# Shaping a minibinder against a DinB-like protein

The starting design is a 69-residue helical minibinder, set against a DinB-like domain-containing protein from Planctomycetota. Nothing here is measured in a lab: every structure and every outcome is a computer prediction.

Target sequence: MSMMDFFLPEFDHEMRGTREILTRVPDRLLDWKAHESLHTIGWNASHLADTLSWVEVTLKETSFDIAPVDGPAHETPLLESTQAIVESFDKNLAESRQLFQAATDDDLQVAWTLLQGGKELFTQPRAALIKSLFINHMIHHRAFLISYLRMNDIECPGLYG

Starting binder: HRRRRPDDDEDSEEDEAIFESALRAVKYLKSVGQESAAIWVIIDFFDRFGTGYEKNRERLSELADALNS

Folding the sequences together gives this model.
């Protein structure tokens, strides 16, 4: 039984729930904020789609520099419509799933490092990052999105409440 | 009746308070052997400022120093 045999059913289940929430975002609310210190509905929705694009660098590289010395810092690309967000999510999901299916337990034991301008921020085995980034982190932002949609009287299914 | 400054991309009192809270959390979680949770504090801090990362570059570095000390 591989690590991916345990991970993929959970990932597939959570991504179905995430997609359902994304489809409920009205375009008119994309710029809405609960507070100036919080991200918009649109940012959270775009971030869910964008997070899946990190699967490739997590599995094919041993590091990623979020702010390379000679380039701009990474930022979530803000998409201008729910249609664009859902299309990006679907594309990244399909690519991510193919990469996960090809990953071996040996691949998942490889140490992976997040960098800032060449400086180590942290290092973790890929297996830990896969669960953390693509399950826990995505559920975290999905929960904010659900809460913000409900504050705007948009009906959202209770995924976990 | 507090007014917001026109250049909210600069440091604010709220941004500094968020950073100080994150720094305390990283130091504490490291000290009790909860390094994975400390990493989550760093990830959450990065996500809070995803569109304003440049103003928080040094703060993120300081969180990493605390984690890796």
């Amino acid at each position: 039984m591989s690590m991916m045999d345990f991970f993929l059913p959970e990932f597939d289940h959570e991504m179905r729930g995430t997609r359902e929430i994304l489809t409920r975002v009205p375009d008119r609310l994309l710029d809405w904020k609960a507070h100036e210190s919080l991200h918009t509905i649109g940012w959270n929705a775009s971030h869910l789609a964008d997070t899946l694009s990190w699967v490739e660098v997590t599995l094919k590289e041993t590091s990623f520099d979020i702010a390379p010395v000679d380039g701009p810092a990474h930022e979530t690309p803000l998409l201008e419509s729910t249609q664009a967000i859902v299309e990006s999510f679907d594309k990244n999901l399909a690519e991510s799933r193919q990469l996960f299916q090809a990953a071996t337990d040996d691949d998942l034991q490889v140490a992976w490092t997040l960098l800032q301008g060449g400086k180590e921020l942290f290092t973790q085995p890929r297996a830990a990052l896969i669960k953390s980034l693509f399950i826990n982190h995505m559920i975290h932002h999905r929960a904010f999105l659900i809460s913000y949609l409900r504050m705007n009287d948009i009906e959202c299914p209770g995924l976990y409440g | 009746h507090r007014r917001r400054r026109p250049d909210d991309d600069e440091d604010s009192e709220e941004d500094e308070a968020i950073f100080e809270s994150a720094l305390r959390a990283v130091k504490y979680l490291k000290s009790v052997g909860q390094e994975s949770a400390a990493i989550w504090v760093i990830i959450d801090f990065f996500d809070r400022f995803g569109t304003g990362y440049e103003k928080n570059r040094e703060r993120l570095s300081e969180l990493a120093d605390a984690l890796n000390s």

The binder rests mainly on its second and third helices. From helix 2, I39 and I43 lie against the target's strand residue F122, while W40 and D47 reach the target's histidine-rich helix around H137. Helix 3 runs along the target's strands at Q116, K119 and L121.

## 1. What does I39F+G50R do?

The design is predicted to bind far worse. In helix 2, I39 lies against the target's F122 and Q124, while loop residue G50 skims the target's H39 and E75. With both enlarged, the model cannot place the binder reliably. Crowding is plausible, but neither substitution can be singled out.

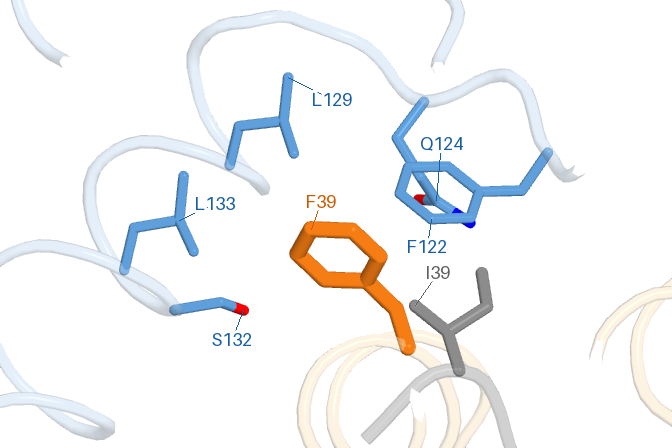
I39F near the target's F122, Q124 and L133, with the old side chain gray, the new one orange and target residues blue. Only one of the repeated predictions is pictured each time, with dashes for its possible hydrogen bonds; a bond that most other predictions lack is treated as absent in the text.

## 2. How does S36N fare?

Predicted binding is about the same, so serine stays. In helix 2, S36 only grazes the target's Q124. Asparagine's longer amide hydrogen-bonds to it, without evident benefit.

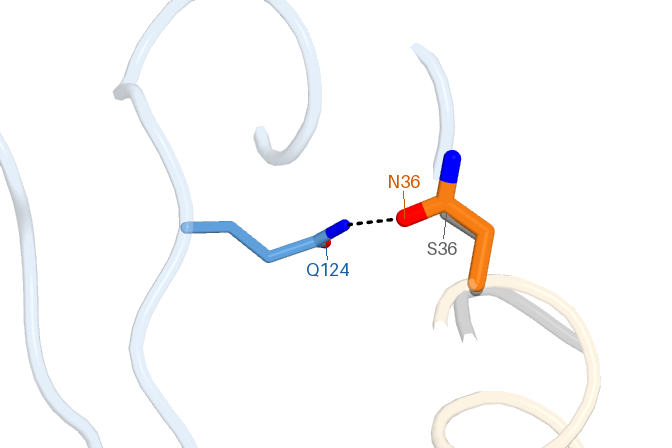
S36N beside the target's Q124.

## 3. What follows from A64F?

This design is expected to be a much weaker binder. Helix 3's A64 sits against the target's L121, and phenylalanine leaves the binder without a reliable placement. The ring probably needs more room than the spot offers.

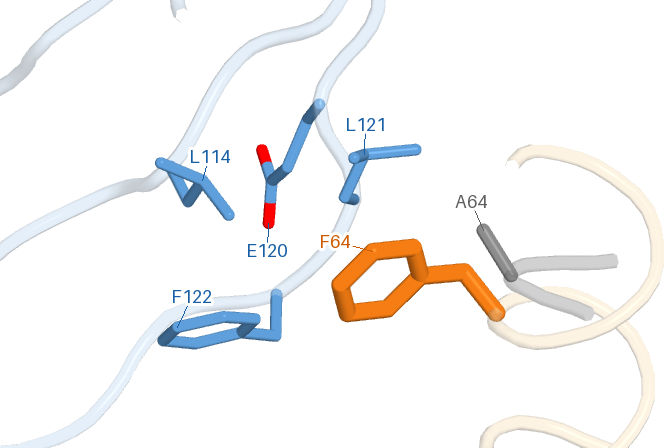
A64F with the target's L114, E120, L121 and F122.

## 4. What is the effect of R3S?

It yields a far better predicted binder, now the best design so far. Neither arginine nor serine at this N-terminal loop position holds a steady target contact, but the binder shifts. Its T51 gains contact with the target's I66, and its S61 with K119. Meanwhile, D47 loses its contact with the target's W43 and its hydrogen bond to H137, and Y53 leaves the target's A67. These changes do not clearly explain the gain.

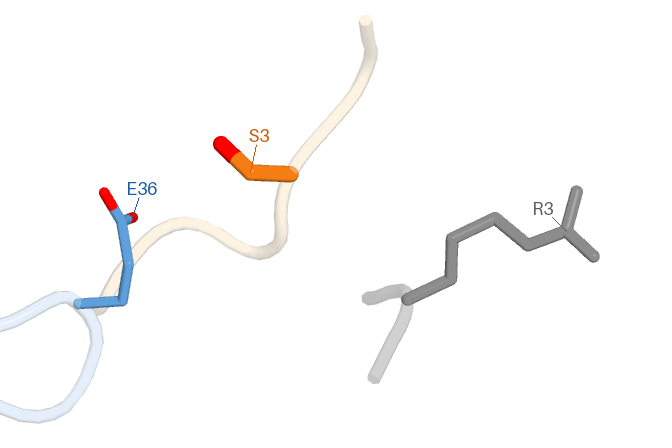
R3S near the target's E36, with the old binder laid onto the new pose.

## 5. What happens with D65N?

Predicted binding is far worse. D65, in helix 3, forms a salt bridge with the target's K119. Asparagine is similar in size but neutral, and keeps no steady contact; the binder's S61 also stops resting against K119. The negative charge seems important for holding this lysine.

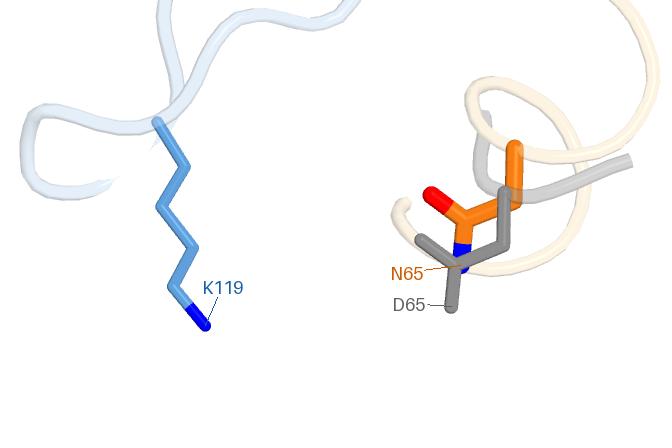
D65N with the target's K119.

## 6. What does T51V change?

The design is expected to be a stronger binder and becomes the best so far, keeping R3S. In the loop after helix 2, threonine touches the target's I66; valine also reaches A67 and A73. Exchanging a hydroxyl for a methyl probably suits this nonpolar patch. The binder's D47 regains its hydrogen bond to the target's H137, though L60 loses contact with the target's Q116.

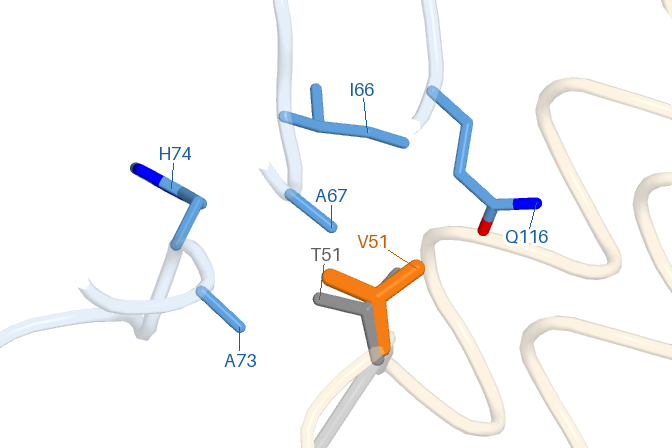
T51V among the target's I66, A67, A73, H74 and Q116.

## 7. How does D44E+F46I turn out?

The pair is predicted to bind better, and both helix 2 substitutions are carried forward. D44 has no steady contact, whereas the longer glutamate lies against the target's H140 and hydrogen-bonds to it. Isoleucine keeps F46's contact with the target's I66 but gives up W54.

The binder's W40 also trades the target's S132 for H140, and I42 meets the target's F122. Glutamate's reach is a plausible cause, but neither substitution is tested alone.

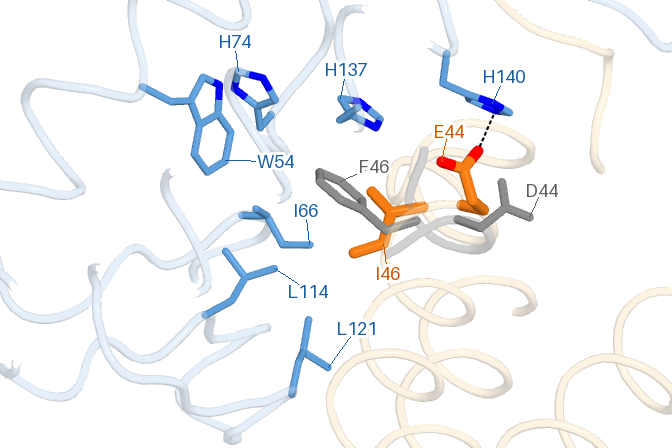
D44E+F46I with target residues including W54, I66, H137 and H140.

## 8. What comes of I39V?

Predicted binding hardly changes, so isoleucine stays. Valine preserves helix 2's contacts with the target's F122 and Q124, suggesting that a slightly smaller branched side chain suffices.

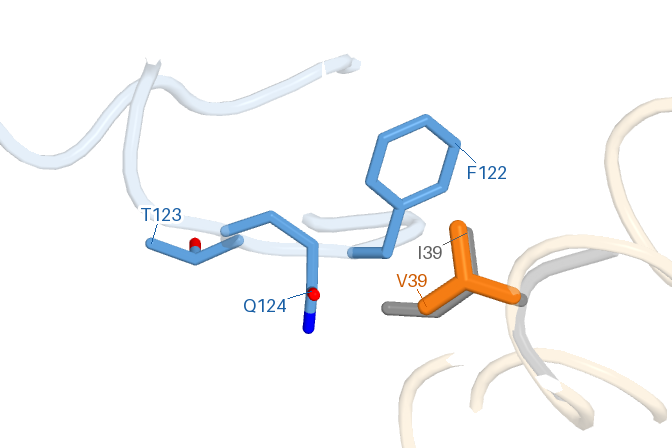
I39V with the target's F122, T123 and Q124.

## 9. What does A64I do?

It makes a far poorer predicted binder. Alanine's contact with the target's L121 gives way to a complex that cannot be modelled with confidence. Together with A64F, this suggests that helix 3 lies too close here for a bulky side chain, even a nonpolar one.

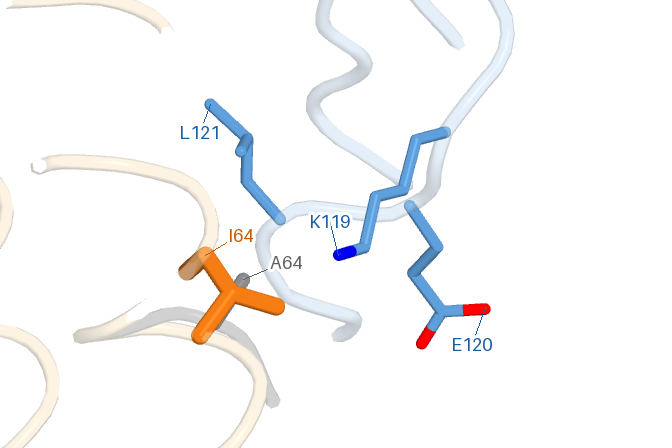
A64I with the target's K119, E120 and L121.

## 10. How does W40Q compare?

It is expected to bind about as well and is not adopted. Helix 2's tryptophan covers the target's N136, H137 and H140, whereas glutamine merely brushes S132. Despite its broad contact, the ring appears dispensable.

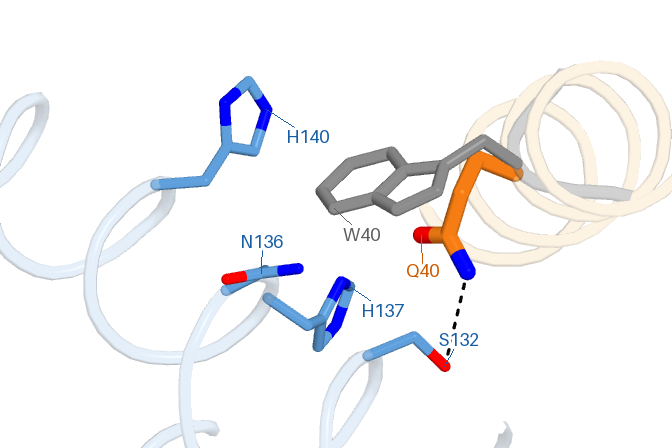
W40Q with the target's S132, N136, H137 and H140.

## 11. What is the result of S61N?

Predicted binding holds level, and serine remains. Both side chains rest against the target's K119 from helix 3, but asparagine hydrogen-bonds to the target's Q116 in place of K119. One polar contact seems to stand in for the other.

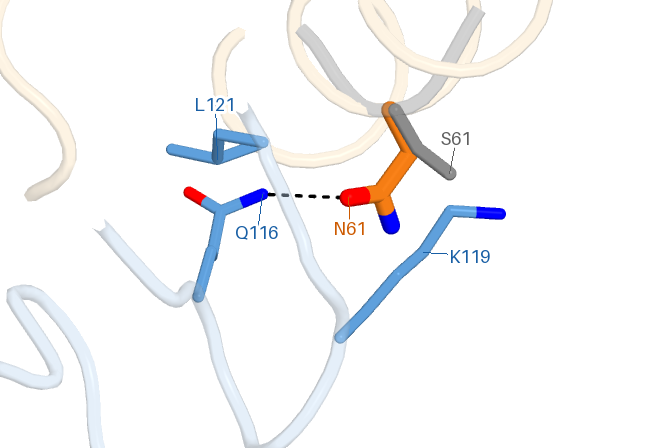
S61N with the target's Q116, K119 and L121.

## 12. What happens with G52K?

The design is expected to be neither stronger nor weaker, so glycine stays. This loop residue only skims the target's A73, while lysine forms a salt bridge with the target's E75. Surface charge pairs compete with water, which may explain the lack of gain.

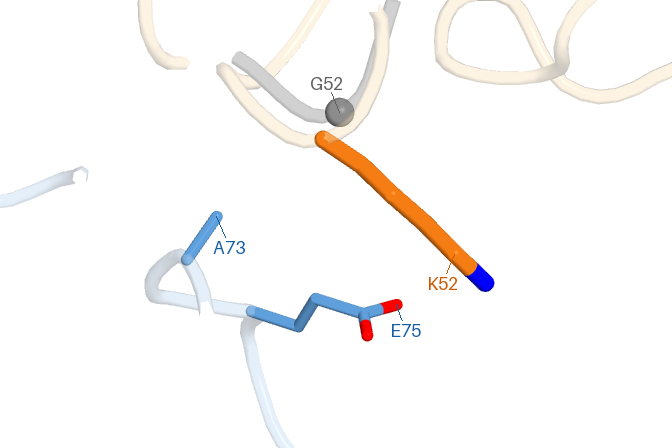
G52K with the target's A73 and E75.

## 13. What does W40M change?

Predicted binding is much the same, and tryptophan is retained. Methionine keeps helix 2's contact with the target's H137 and adds S132, but leaves N136 and H140. The binder's E44 moves its hydrogen bond from the target's H140 to H141. As with glutamine, the ring appears replaceable.

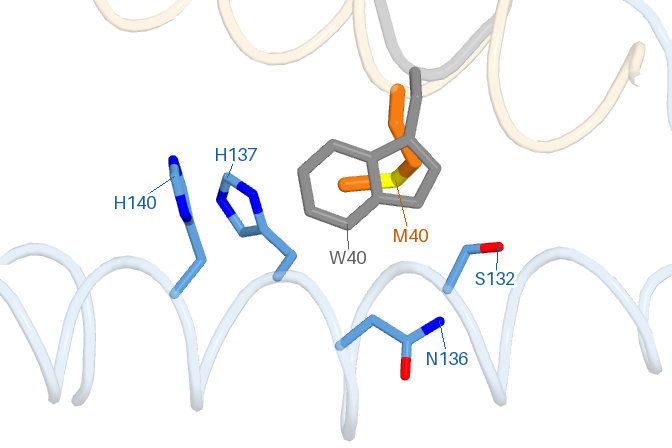
W40M with the target's S132, N136, H137 and H140.

## 14. How does D47N+L60E fare?

This pair is predicted to bind far worse. Helix 2's D47 hydrogen-bonds to the target's H137 and H141, and helix 3's L60 lies against the target's Q116 and L121. The altered binder has no dependable placement. Removing a charge beside histidines or adding one beside leucine could each be responsible.

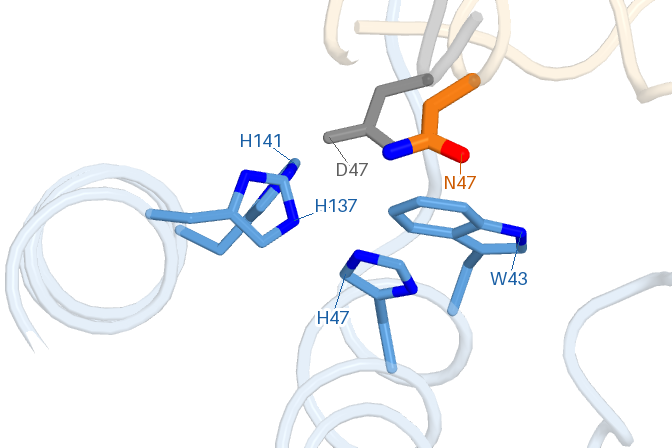
D47N with the target's W43, H47, H137 and H141.

## 15. What follows from R2Q?

There is no real change in predicted binding, so arginine stays. In the N-terminal loop it has no steady target contact, and glutamine only grazes the target's H39.

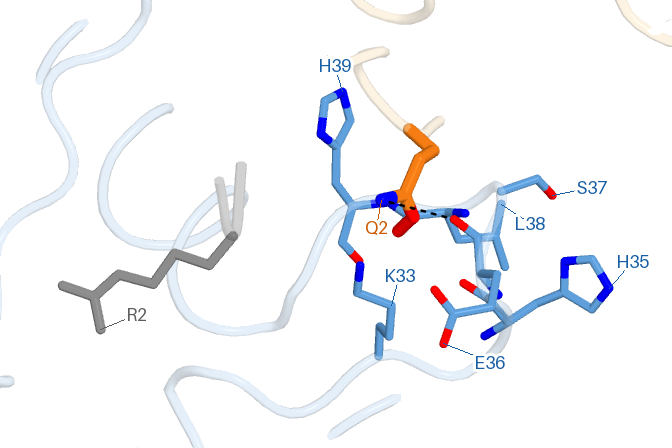
R2Q near the target's E36, S37 and H39, with the old binder laid onto the new pose.

## 16. What does R48Q+L60E do?

The result is a much poorer predicted binder. In helix 2, R48 skims the target's S37 and H39, and Q48 hydrogen-bonds to H39 through its backbone. E60 largely loses leucine's contact with the target's Q116 and L121. The binder shifts, and I42 leaves the target's F122.

Both designs containing L60E fare badly, which casts suspicion on a charge at this partly nonpolar spot, though L60E is never tested alone.

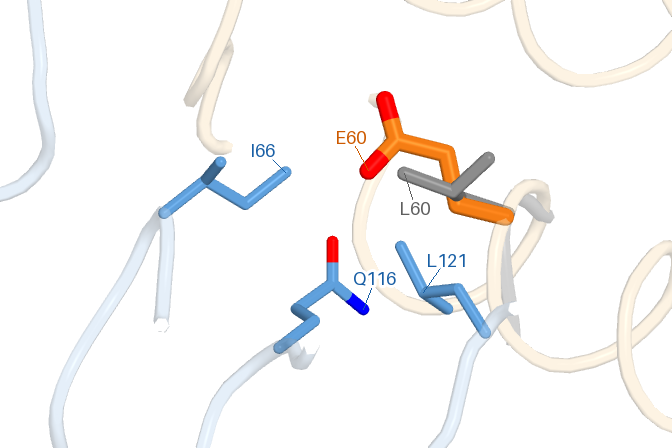
L60E with the target's I66, Q116 and L121.

## 17. What comes of D47H?

The design is expected to be a weaker binder. The new histidine in helix 2 keeps hydrogen bonds to the target's H39 and H137 and meets the target's own H47, but loses W43 and H141. The binder's L60 and N68 also lose their contacts with the target's L121. A compact carboxylate probably fits among these histidines better than another ring.

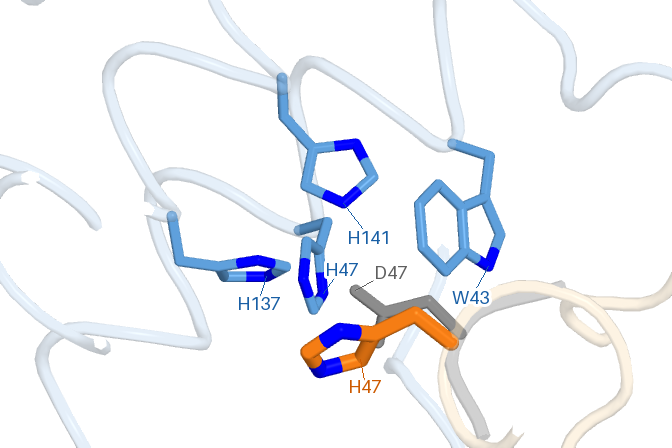
The binder's D47H with the target's W43, H47, H137 and H141.

## 18. How does R2L+W40M turn out?

Predicted binding is essentially unchanged, and neither substitution is kept. Leucine brushes the target's E75 and L78 from the N-terminal loop, where arginine has no steady contact. Methionine again touches the target's S132 and H137 in place of tryptophan's wider footprint, matching W40M alone.

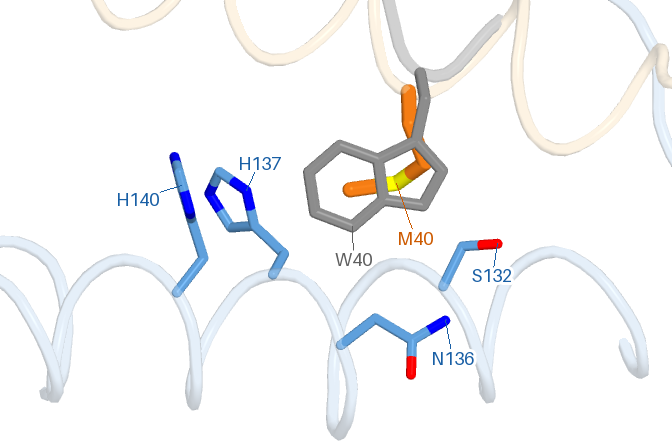
W40M with the target's S132, N136, H137 and H140.

## What this target wants

The best design overall is that of trial 7, carrying R3S+D44E+F46I+T51V. It is predicted to bind far better than the start, with a confidently modelled interface.

Final binder: HRSRRPDDDEDSEEDEAIFESALRAVKYLKSVGQESAAIWVIIEFIDRFGVGYEKNRERLSELADALNS

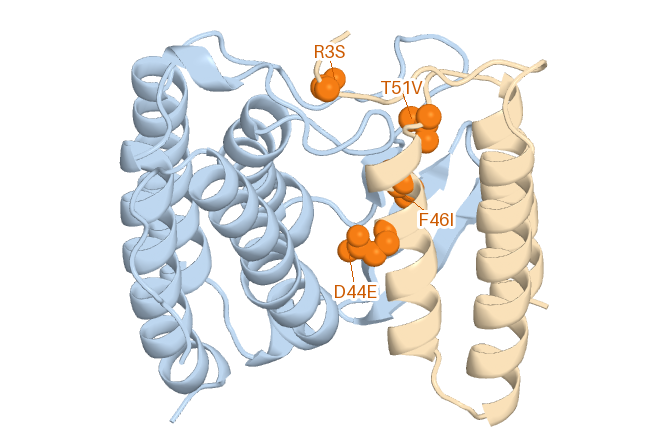
The whole final complex, with the target pale blue, the binder pale orange and side chains that differ from the start as orange spheres.

Along the target's strands, the predictions favor nonpolar binder residues: I39, I42, I43 and L67 against F122, and L60 and a small A64 against L121. The binder's D65 supplies a negative charge for the target's K119.

At the target's histidines, they favor acidic binder side chains: D47 for H137 and H141, and possibly E44 for H140. The target's loop around I66 suits the binder's branched V51 and accepts I46. Serine is preferred to arginine at binder position 3, for unclear reasons.

Binder positions 2, 36, 40, 52 and 61 tolerate the substitutions tried, with no predicted gain. The predictions argue against bulk at 64, neutralizing 65, histidine at 47 and, less certainly, a charge at 60 or enlarging 39 and 50 together.